# Fitting a minibinder to a STAS/SEC14 domain-containing protein

The binder covers a surface made of an exposed β-strand and several neighbouring helices, where aromatic and other nonpolar side chains lie among charged ones. The target is a STAS/SEC14 domain-containing protein from Pseudomonadota, and its sequence may represent just one domain. All structures and binding effects described here are computed, with none measured in a laboratory.

Target sequence: MDYQLTLVEKPGYLHAIATGSNSRETVALYLMQGLKECEARGCRRVLIESRLEGPRLPPWDTFEIASWHARLDQGIFDAIAYVDAKAPADMLDFVENVTSSRGLPLRVFPSAAAAEQWLASTLDEANAPPAMTGQNA

Starting binder, 85 residues: NYPKNVTFTMNEKSTGPIALETKAAVKKFNKESGNKGSEAYREFLKAQLKEIKADIEKKAGELSPEEVEELRAEYRRKKAEYDSL

Structure prediction before any mutation:
């Protein structure tokens, strides 16, 4: 029933780390708490890292939670990196497909290092001078 | 240049404003979920069918015949359920 959420402020994003037991209840709670903490801080770029212990959720529970957050998180984030080193790759792909097909700017990663590289690269592109992007500003 | 770390413990006794709002939102979500309402469940099955098809197509050379047949059987079962809604 219990979990902890650790928030680490990083240059250009918030790193949110969940520890405790993996369950439908803890996953739903920590993701919602993370959303509210990002809103309170005005953080639009987040790395969500699950370090929860135990079996991962069944596909229906995963779908319901992912769909719920895809509706709730509209317009809040510019980039979401999601990490769960214990999740099977097909579960991570399913999460990404459910959320991104609904317009959420979310990518999944097997490690925090890969996620941080992606967040750094997209931040540099967002800050590139207009003369170098070649797109309508 | 020192990062700020904050750790929250969440349990049944947590009473800060964000903790209470979080619990209320999840309680509402839980009351509304778990029902296989036709539209949400159809979208779930559709998403799963798409993923199984992609796995078969992308991983055919990597999967054993048994693994491919397991995916095909799962696809058939979910497709039948989808068509029955």
């Amino acid at each position: 029933m219990d979990y902890q959420l650790t928030l680490v402020e990083k240059p250009g994003y918030l790193h949110a780390i969940a520890t405790g037991s993996n369950s439908r209840e803890t996953v739903a709670l920590y993701l919602m708490q993370g959303l509210k903490e990002c809103e309170a801080r005005g953080c639009r770029r987040v790395l969500i890292e699950s370090r929860l212990e135990g079996p991962r959720l069944p596909p229906w529970d995963t779908f319901e939670i992912a769909s719920w957050h895809a509706r709730l998180d509209q317009g809040i984030f510019d980039a979401i990196a999601y990490v769960d080193a214990k999740a099977p790759a097909d579960m991570l792909d399913f999460v990404e497909n459910v959320t991104s097909s609904r317009g959420l700017p979310l990518r999944v990663f097997p490690s925090a290092a890969a996620a941080e590289q992606w967040l750094a690269s997209t931040l540099d592109e967002a800050n590139a001078p207009p003369a170098m992007t070649g797109q309508n500003a | 240049n020192y990062p700020k770390n904050v750790t929250f413990t969440m349990n049944e006794k947590s009473t800060g404003p964000i903790a209470l709002e979080t619990k209320a939102a999840v309680k509402k979500f839980n009351k509304e979920s778990g029902n296989k309402g036709s539209e949400a469940y159809r979208e779930f099955l559709k998403a799963q069918l798409k993923e199984i098809k992609a796995d078969i197509e992308k991983k055919a050379g990597e999967l054993s015949p048994e693994e491919v047949e397991e995916l095909r059987a799962e696809y058939r079962r979910k497709k039948a359920e989808y068509d029955s809604l």

The binder has a strand and three helices. At the start, its strand pairs with the target's strand from Tyr3 to Glu9, its first helix lies against the target's Leu29, Met32 and Lys36, and its second helix meets the target's Trp60, Phe63 and Phe94. Each trial changes the running best, initially this design, and is compared with it. Changed residues always belong to the binder.

## Trial 1: Isoleucine 52 to phenylalanine

Ile52, in the second helix, has no consistent contact with the target. With phenylalanine here, the modelled interface improves, and the variant becomes the running best.

The binder shifts, and Phe52 packs against the target's Pro59, Trp60, Phe63 and Phe94. The ring probably fills a nonpolar patch that isoleucine fails to engage. The shift also lets the binder's Gln48 hydrogen-bond to the target's Ser67, although some other contacts are lost.

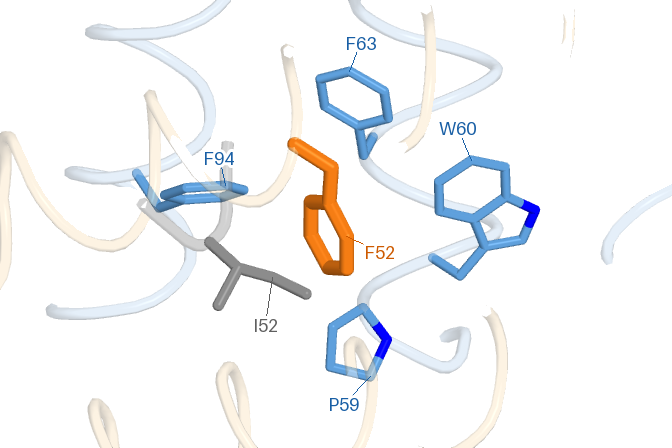
Isoleucine 52 to phenylalanine, with the old binder laid onto the new pose, the old side chain gray, the new one orange, and the target's Pro59, Trp60, Phe63 and Phe94 blue. Only one of the repeated predictions is pictured each time, with dashes for its possible hydrogen bonds; only those that persist from model to model count as bonds in the text.

## Trial 2: Asparagine 11 to serine and lysine 59 to arginine

Asn11, in the loop after the strand, only grazes the target's Met1 and Asp2. Lys59, in the second helix, rests against the target's Asp93 and Asn97. The pair brings a predicted loss and is dropped.

Ser11 still brushes Asp2, while Arg59 hydrogen-bonds to Asn97 but leaves Asp93. These small differences do not reveal which change is responsible.

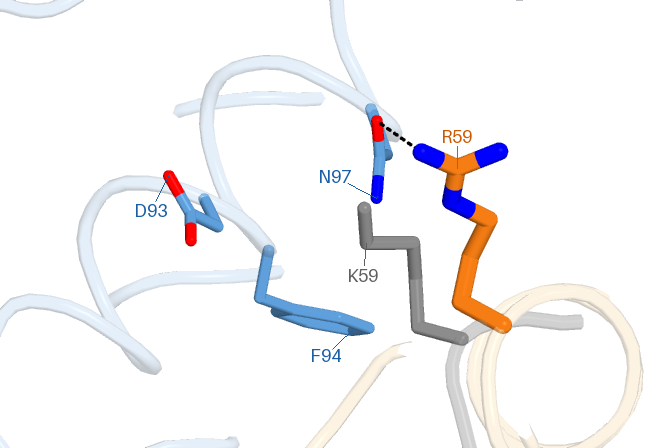
Lysine 59 to arginine, with the target's Asp93, Phe94 and Asn97.

## Trial 3: Glutamine 48 to phenylalanine

Gln48, in the second helix, packs against the target's Phe63 and hydrogen-bonds to its Ser67. The variant is predicted to bind worse and is set aside.

Phe48 touches the target's Trp60, Phe63, Glu64 and Ser67, but cannot keep the hydrogen bond. A rigid ring may fit this partly polar spot poorly, despite its wider contact.

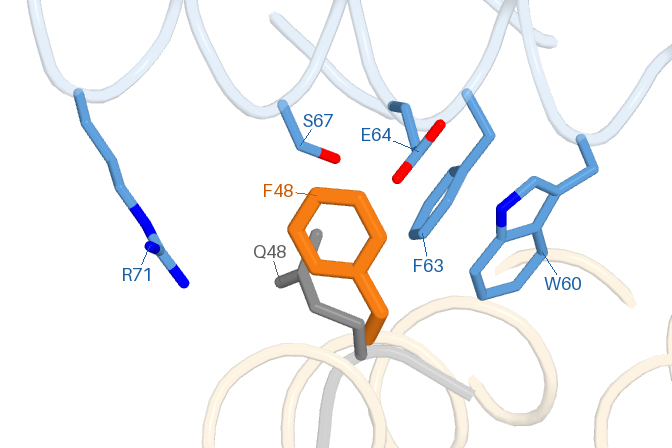
Glutamine 48 to phenylalanine, with the target's Trp60, Phe63, Glu64, Ser67 and Arg71.

## Trial 4: Aspartate 55 to asparagine and lysine 59 to glutamate

Asp55, in the second helix, lies against the target's Phe94 and Val98 and forms a salt bridge with its Arg102. Lys59 touches the target's Asp93 and Asn97. The modelled interface deteriorates, so neither change is kept.

Both new residues lose steady contact with the target. Asparagine lacks the charge to pair with Arg102, and glutamate may be repelled by Asp93; either could account for the loss.

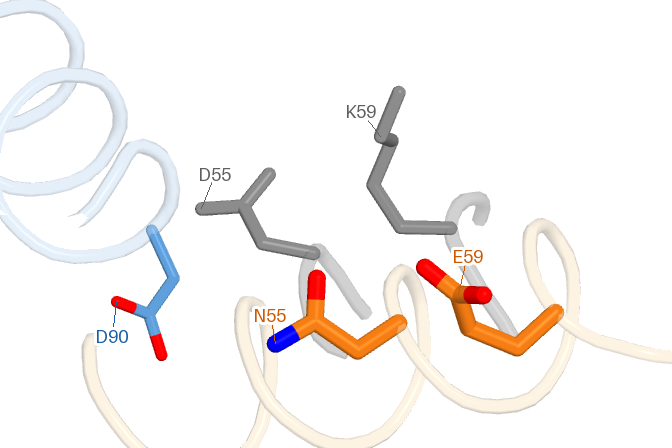
Aspartate 55 to asparagine and lysine 59 to glutamate, with the old binder laid onto the new pose and the target's Asp90 drawn.

## Trial 5: Aspartate 55 to histidine

Here Asp55, the partner of the target's Arg102, changes alone. The substitution is predicted to destabilize the complex, and aspartate stays.

His55 packs against the target's Phe94, Asn97 and Val98, but the salt bridge is gone, as are several neighbouring contacts. Packing apparently cannot replace the negative charge.

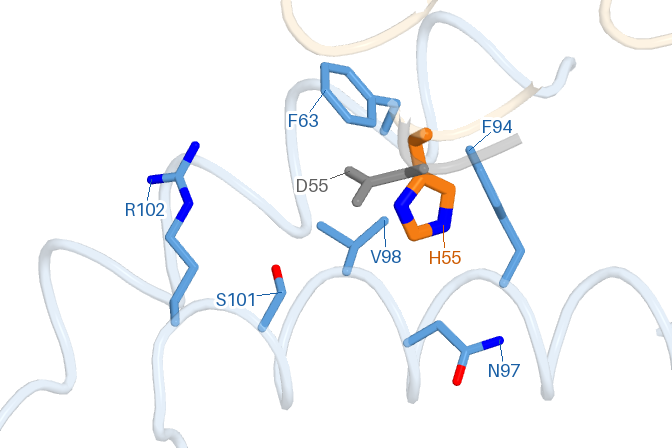
Aspartate 55 to histidine, with the target's Phe63, Phe94, Asn97, Val98, Ser101 and Arg102.

## Trial 6: Isoleucine 18 to arginine and phenylalanine 44 to arginine

Ile18, in the first helix, touches the target's Lys36 and Glu37. Phe44, in the second, now only skims the target's Arg71. The result is a predicted gain, and both arginines enter the running best.

Arg18 keeps the old contacts, reaches the target's Ala40 and forms a salt bridge with Glu37, though it approaches the target's like-charged Arg41. Arg44 has no steady partner. The strand pairing also slips, so that the binder's Phe8 and Met10 make backbone hydrogen bonds with the target's Leu7 and Leu5. The salt bridge may help, as may removing a little-used nonpolar ring, but the effects cannot be separated.

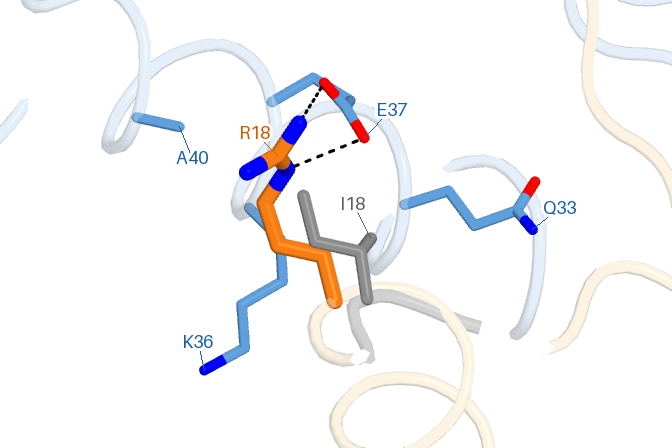
Isoleucine 18 to arginine, with the target's Gln33, Lys36, Glu37 and Ala40.

## Trial 7: Alanine 25 to phenylalanine, lysine 59 to histidine and leucine 71 to valine

Ala25, in the first helix, sits against the target's Met32, and Lys59 against its Asp93 and Asn97. Leu71, in the third helix, touches the target's Pro59 and Phe94. A large predicted loss rules out the combination.

Phe25 adds contact with the target's Lys36, His59 hydrogen-bonds to Asn97 but leaves Asp93, and Val71 no longer reaches Phe94. The strand slips back toward its original pairing. Crowding at position 25 and thinner packing at 71 are both plausible causes.

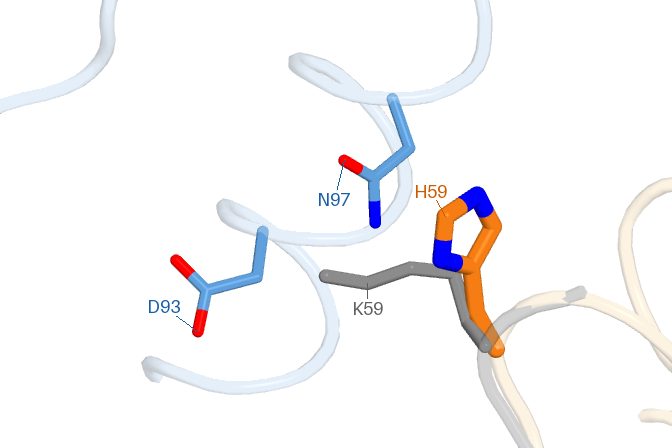
Lysine 59 to histidine, with the target's Asp93 and Asn97.

## Trial 8: Glutamine 48 to phenylalanine

This change is tried again, now in the design carrying both arginines, where Gln48 packs against the target's Trp60. The variant is predicted to bind far worse and is discarded.

No reliable pose emerges, so new contacts cannot be assigned. Two losses with the same single change suggest that the ring itself is a poor fit here.

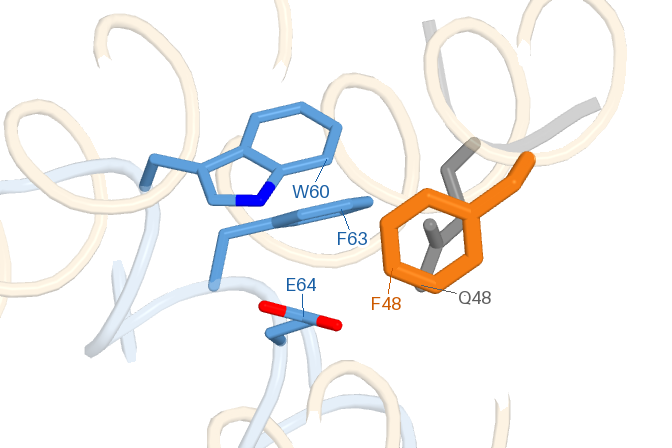
Glutamine 48 to phenylalanine, with the variant laid onto the earlier design's pose and the target's Trp60, Phe63 and Glu64 drawn.

## Trial 9: Lysine 59 to arginine and leucine 63 to methionine

Lys59 touches the target's Asp93 and Asn97, while Leu63, in the loop before the third helix, touches its Asp90. Predicted binding is essentially unchanged, and the running best stands.

Arg59 retains only Asn97, and Met63 still meets Asp90. Both changes preserve the character of the side chain, which may explain the tolerance.

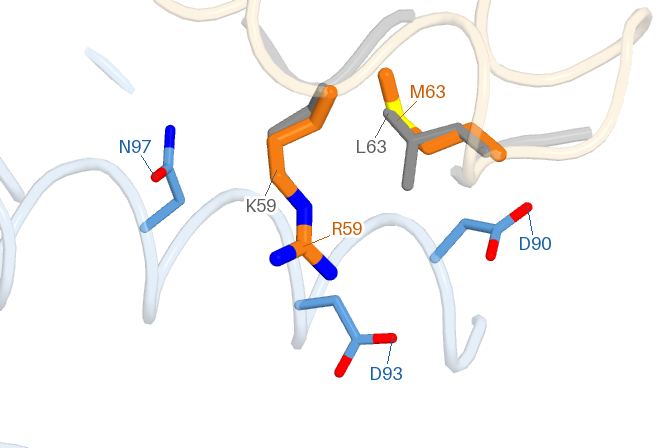
Lysine 59 to arginine and leucine 63 to methionine, with the target's Asp90, Asp93 and Asn97.

## Trial 10: Threonine 9 to glutamine, leucine 71 to tyrosine and arginine 77 to isoleucine

Thr9, on the strand, contacts the target's Gln4. In the third helix, Leu71 meets the target's Pro59 and Phe94, and Arg77 grazes its Trp60. The modelled interface is neither better nor worse, and the changes are not carried forward.

Gln9 hydrogen-bonds to the target's Thr6, and Ile77 has no lasting contact. Tyr71 keeps leucine's partners and adds hydrogen bonds to the target's Asp90. However, the binder's Ser64 loses a bond to that same aspartate, so gains and losses may cancel.

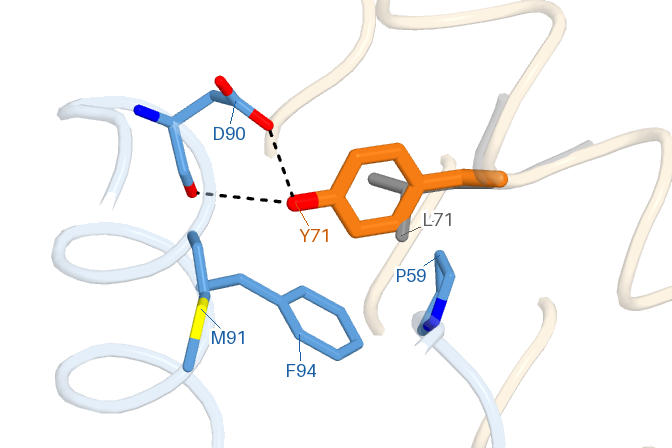
Leucine 71 to tyrosine, with the target's Pro59, Asp90, Met91 and Phe94.

## Trial 11: Leucine 71 to phenylalanine

Leu71, packed against the target's Pro59 and Phe94, now changes alone. Predicted binding stays about level, and leucine remains.

Phe71 additionally reaches the target's Asp90 and Met91, but the binder's Ser64 loses its hydrogen bonds to Asp90 and the binder's Ile56 leaves Phe94. As with tyrosine, the ring seems to gain contacts at its neighbours' expense.

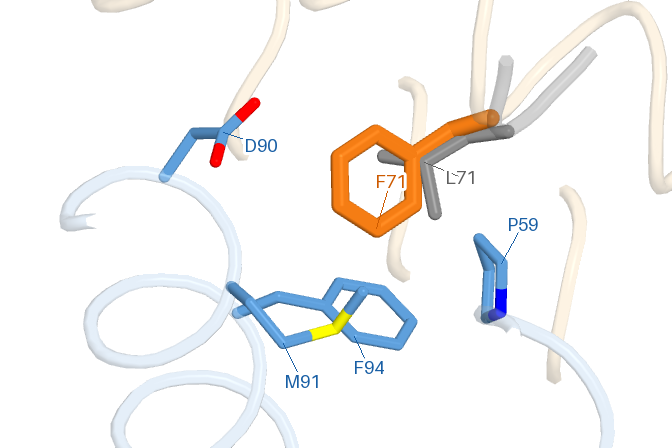
Leucine 71 to phenylalanine, with the target's Pro59, Asp90, Met91 and Phe94.

## Trial 12: Phenylalanine 52 to tryptophan

Phe52 lies among the target's Pro59, Trp60, Phe63 and Phe94. With tryptophan the modelled interface deteriorates, so phenylalanine is retained.

Trp52 touches the same residues, while the binder's Asp55 and Ile56 lose their packing against the target's Val98 and Phe94, respectively. The larger ring system probably props the helix away from the surface.

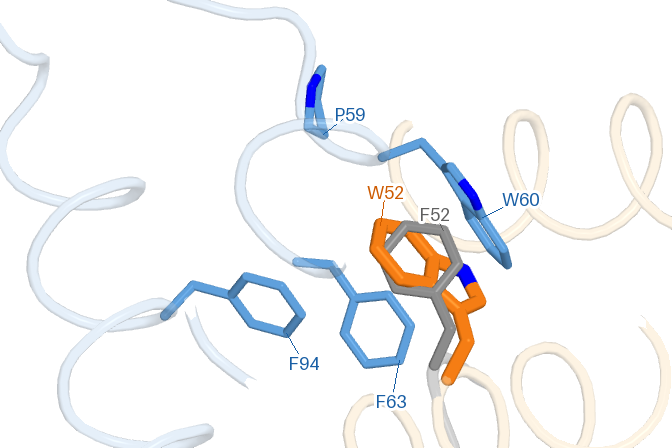
Phenylalanine 52 to tryptophan, with the target's Pro59, Trp60, Phe63 and Phe94.

## Trial 13: Asparagine 5 to isoleucine, arginine 18 to leucine and alanine 40 to isoleucine

Asn5, on the strand, lightly touches the target's Val8, Glu9 and Lys10. Arg18 contacts the target's Lys36 and Ala40 and pairs with its Glu37. Ala40 of the binder's second helix has no steady partner. There is no appreciable predicted change, and the running best is kept.

Ile5 packs against Val8, Leu18 retains Lys36 and Glu37 without a salt bridge, and Ile40 remains unengaged. The strand returns toward its original pairing. Either the salt bridge matters little or better strand packing offsets its loss.

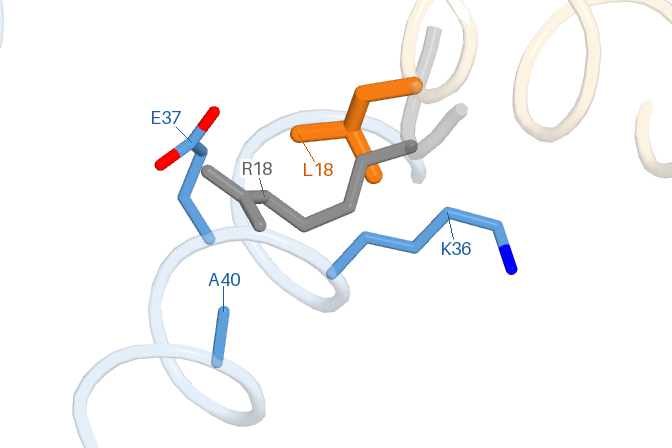
Arginine 18 to leucine, with the target's Lys36, Glu37 and Ala40.

## Trial 14: Arginine 18 to leucine and asparagine 30 to phenylalanine

In the first helix, Arg18 pairs with the target's Glu37, and Asn30 hydrogen-bonds to its Glu25. This variant is predicted to bind about as well as the running best and does not replace it.

Leu18 touches only the target's Lys36, while Phe30 trades the hydrogen bond for packing against the target's Arg24, Glu25 and Ala28. A second neutral result with leucine suggests that the salt bridge at position 18 is dispensable.

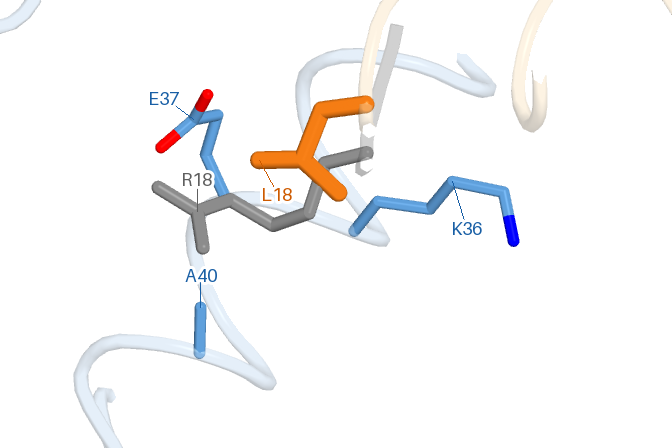
Arginine 18 to leucine, with the target's Lys36, Glu37 and Ala40.

## Trial 15: Arginine 18 to isoleucine and phenylalanine 52 to isoleucine

Both positions revert to their starting residues. Beforehand, Arg18 pairs with the target's Glu37, and Phe52 occupies the patch around its Trp60 and Phe94. The pair is predicted to destabilize the complex greatly and is rejected.

The pose shifts, Ile18 touches the target's Lys36 and Glu37, and Ile52 has no steady contact. Since position 18 tolerates leucine and Trial 1 isolates the benefit of Phe52, the missing ring is the likelier cause.

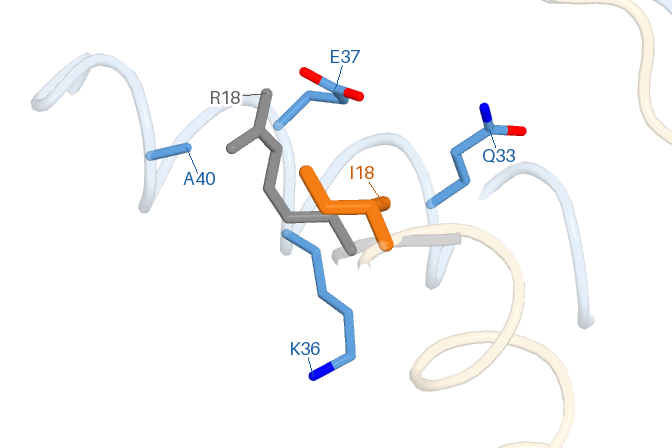
Arginine 18 to isoleucine, with the target's Gln33, Lys36, Glu37 and Ala40.

## Trial 16: Arginine 18 to isoleucine, glutamine 48 to glutamate and phenylalanine 52 to isoleucine

The same reversions, at the target's Glu37 and its aromatic patch, are joined by a change at Gln48, which touches the target's Trp60. The predicted loss is large, and nothing is carried forward.

The binder moves again. Ile18 keeps the target's Lys36 and Glu37, but neither Glu48 nor Ile52 holds a contact. The reversions already cause a large loss, so glutamate's own effect is unclear.

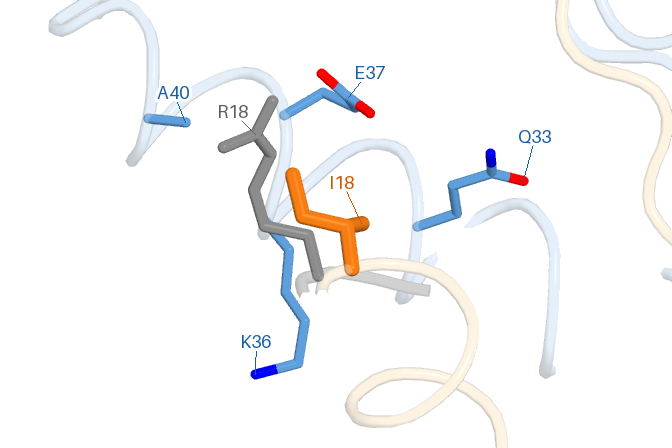
Arginine 18 to isoleucine, with the target's Gln33, Lys36, Glu37 and Ala40.

## Trial 17: Aspartate 55 to tryptophan and arginine 77 to glycine

Asp55 contacts the target's Phe94 and Val98 and pairs with its Arg102, while Arg77 only skims its Trp60. The modelled interface deteriorates sharply, leaving the running best in place.

Trp55 retains only Phe94, and Gly77 has no steady contact. Losing the salt bridge fits the earlier results at position 55, although glycine may also weaken the third helix.

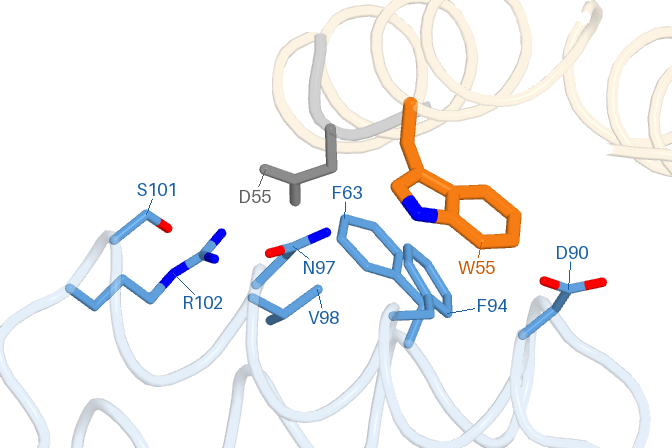
Aspartate 55 to tryptophan, with the target's Phe63, Asp90, Phe94, Asn97, Val98, Ser101 and Arg102.

## Trial 18: Glutamate 12 to asparagine, valine 26 to isoleucine and phenylalanine 52 to methionine

Glu12, in a loop, touches the target's Tyr3 and like-charged Asp2. Val26, in the first helix, packs against the target's Ala28, Leu29 and Met32, and Phe52 fills the aromatic patch. The variant is predicted to bind much worse and is dropped.

Its pose is too uncertain to interpret. Flexible methionine may be a poor substitute for the ring, but the other changes could contribute.

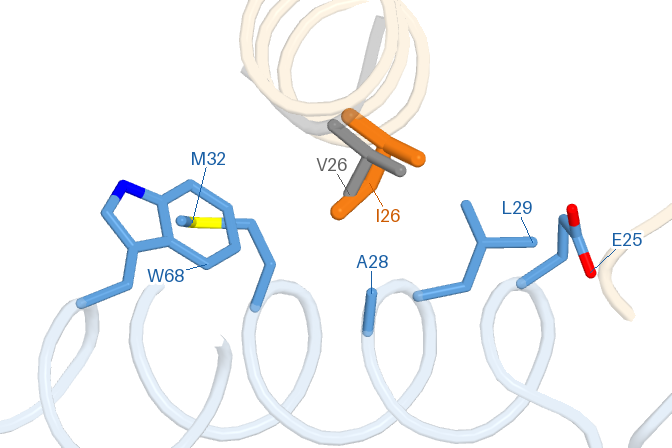
Valine 26 to isoleucine, with the target's Glu25, Ala28, Leu29, Met32 and Trp68.

## Trial 19: Asparagine 5 to valine, glutamine 48 to leucine and glutamate 67 to arginine

Asn5 grazes the target's strand around Val8, and Gln48 touches its Trp60. Glu67, in the third helix, lies against the target's Asp90. Together the changes are predicted to stabilize the complex, and all three join the running best.

Val5 packs against Val8, and the strand moves back toward its original pairing. Leu48 meets both Trp60 and the target's Phe63, perhaps supplying nonpolar contact without phenylalanine's bulk. Arg67 touches the target's Pro88 and Met91 and forms a salt bridge with Asp90, replacing a like charge with an opposite one. Each change is chemically plausible, but none is tested alone.

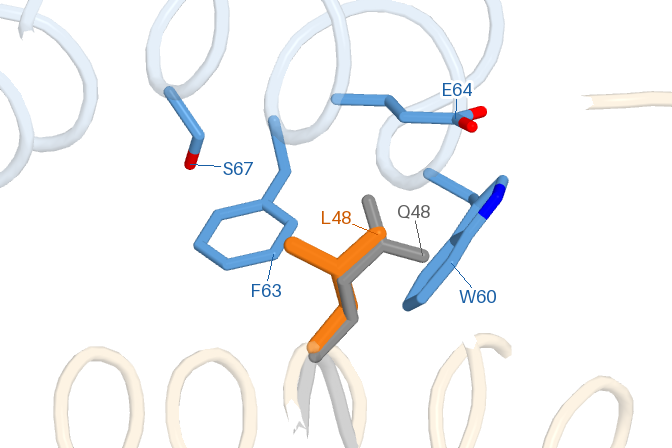
Glutamine 48 to leucine, with the target's Trp60, Phe63, Glu64 and Ser67.

## The resulting design

The overall best comes from Trial 19 and differs from the start by Val5, Arg18, Arg44, Leu48, Phe52 and Arg67. It is predicted to bind far better than the starting design, and its interface is modelled with confidence. Its Arg44 now forms a salt bridge with the target's Glu64.

Best binder sequence: NYPKVVTFTMNEKSTGPRALETKAAVKKFNKESGNKGSEAYRERLKALLKEFKADIEKKAGELSPERVEELRAEYRRKKAEYDSL

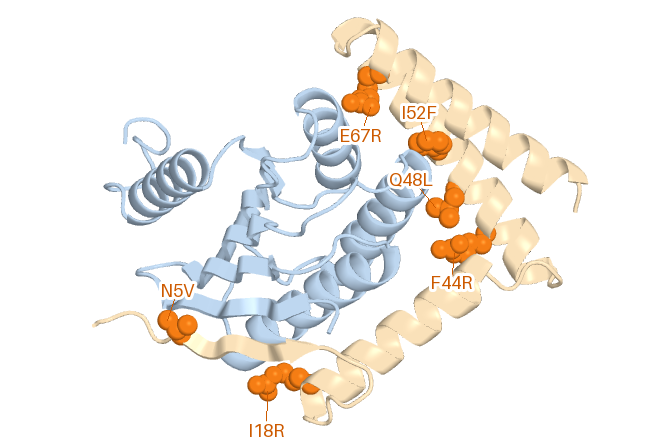
The whole final complex, with the target pale blue, the binder pale orange and the side chains that differ from the start as orange spheres.

## What this target wants from a binder

Above all, the predictions favor phenylalanine at binder position 52, against the target's Trp60, Phe63 and Phe94; isoleucine fails to engage, and tryptophan seems too large. They also favor aspartate at 55, opposite the target's Arg102, since every variant lacking it fares worse. Leucine suffices at 71, where aromatic rings bring no predicted gain.

The binder's strand pairs with the target's exposed strand, with some freedom in alignment, while its Val26 and Phe29 cover nonpolar parts of the target's helices. Valine at 5, leucine at 48 and arginine at 67 are favored as a group, as are the arginines at 18 and 44, although 18 also accepts leucine.

The predictions argue against phenylalanine at 48, against giving up the charge at 55 or the ring at 52, and against adding bulk merely to touch more of the target.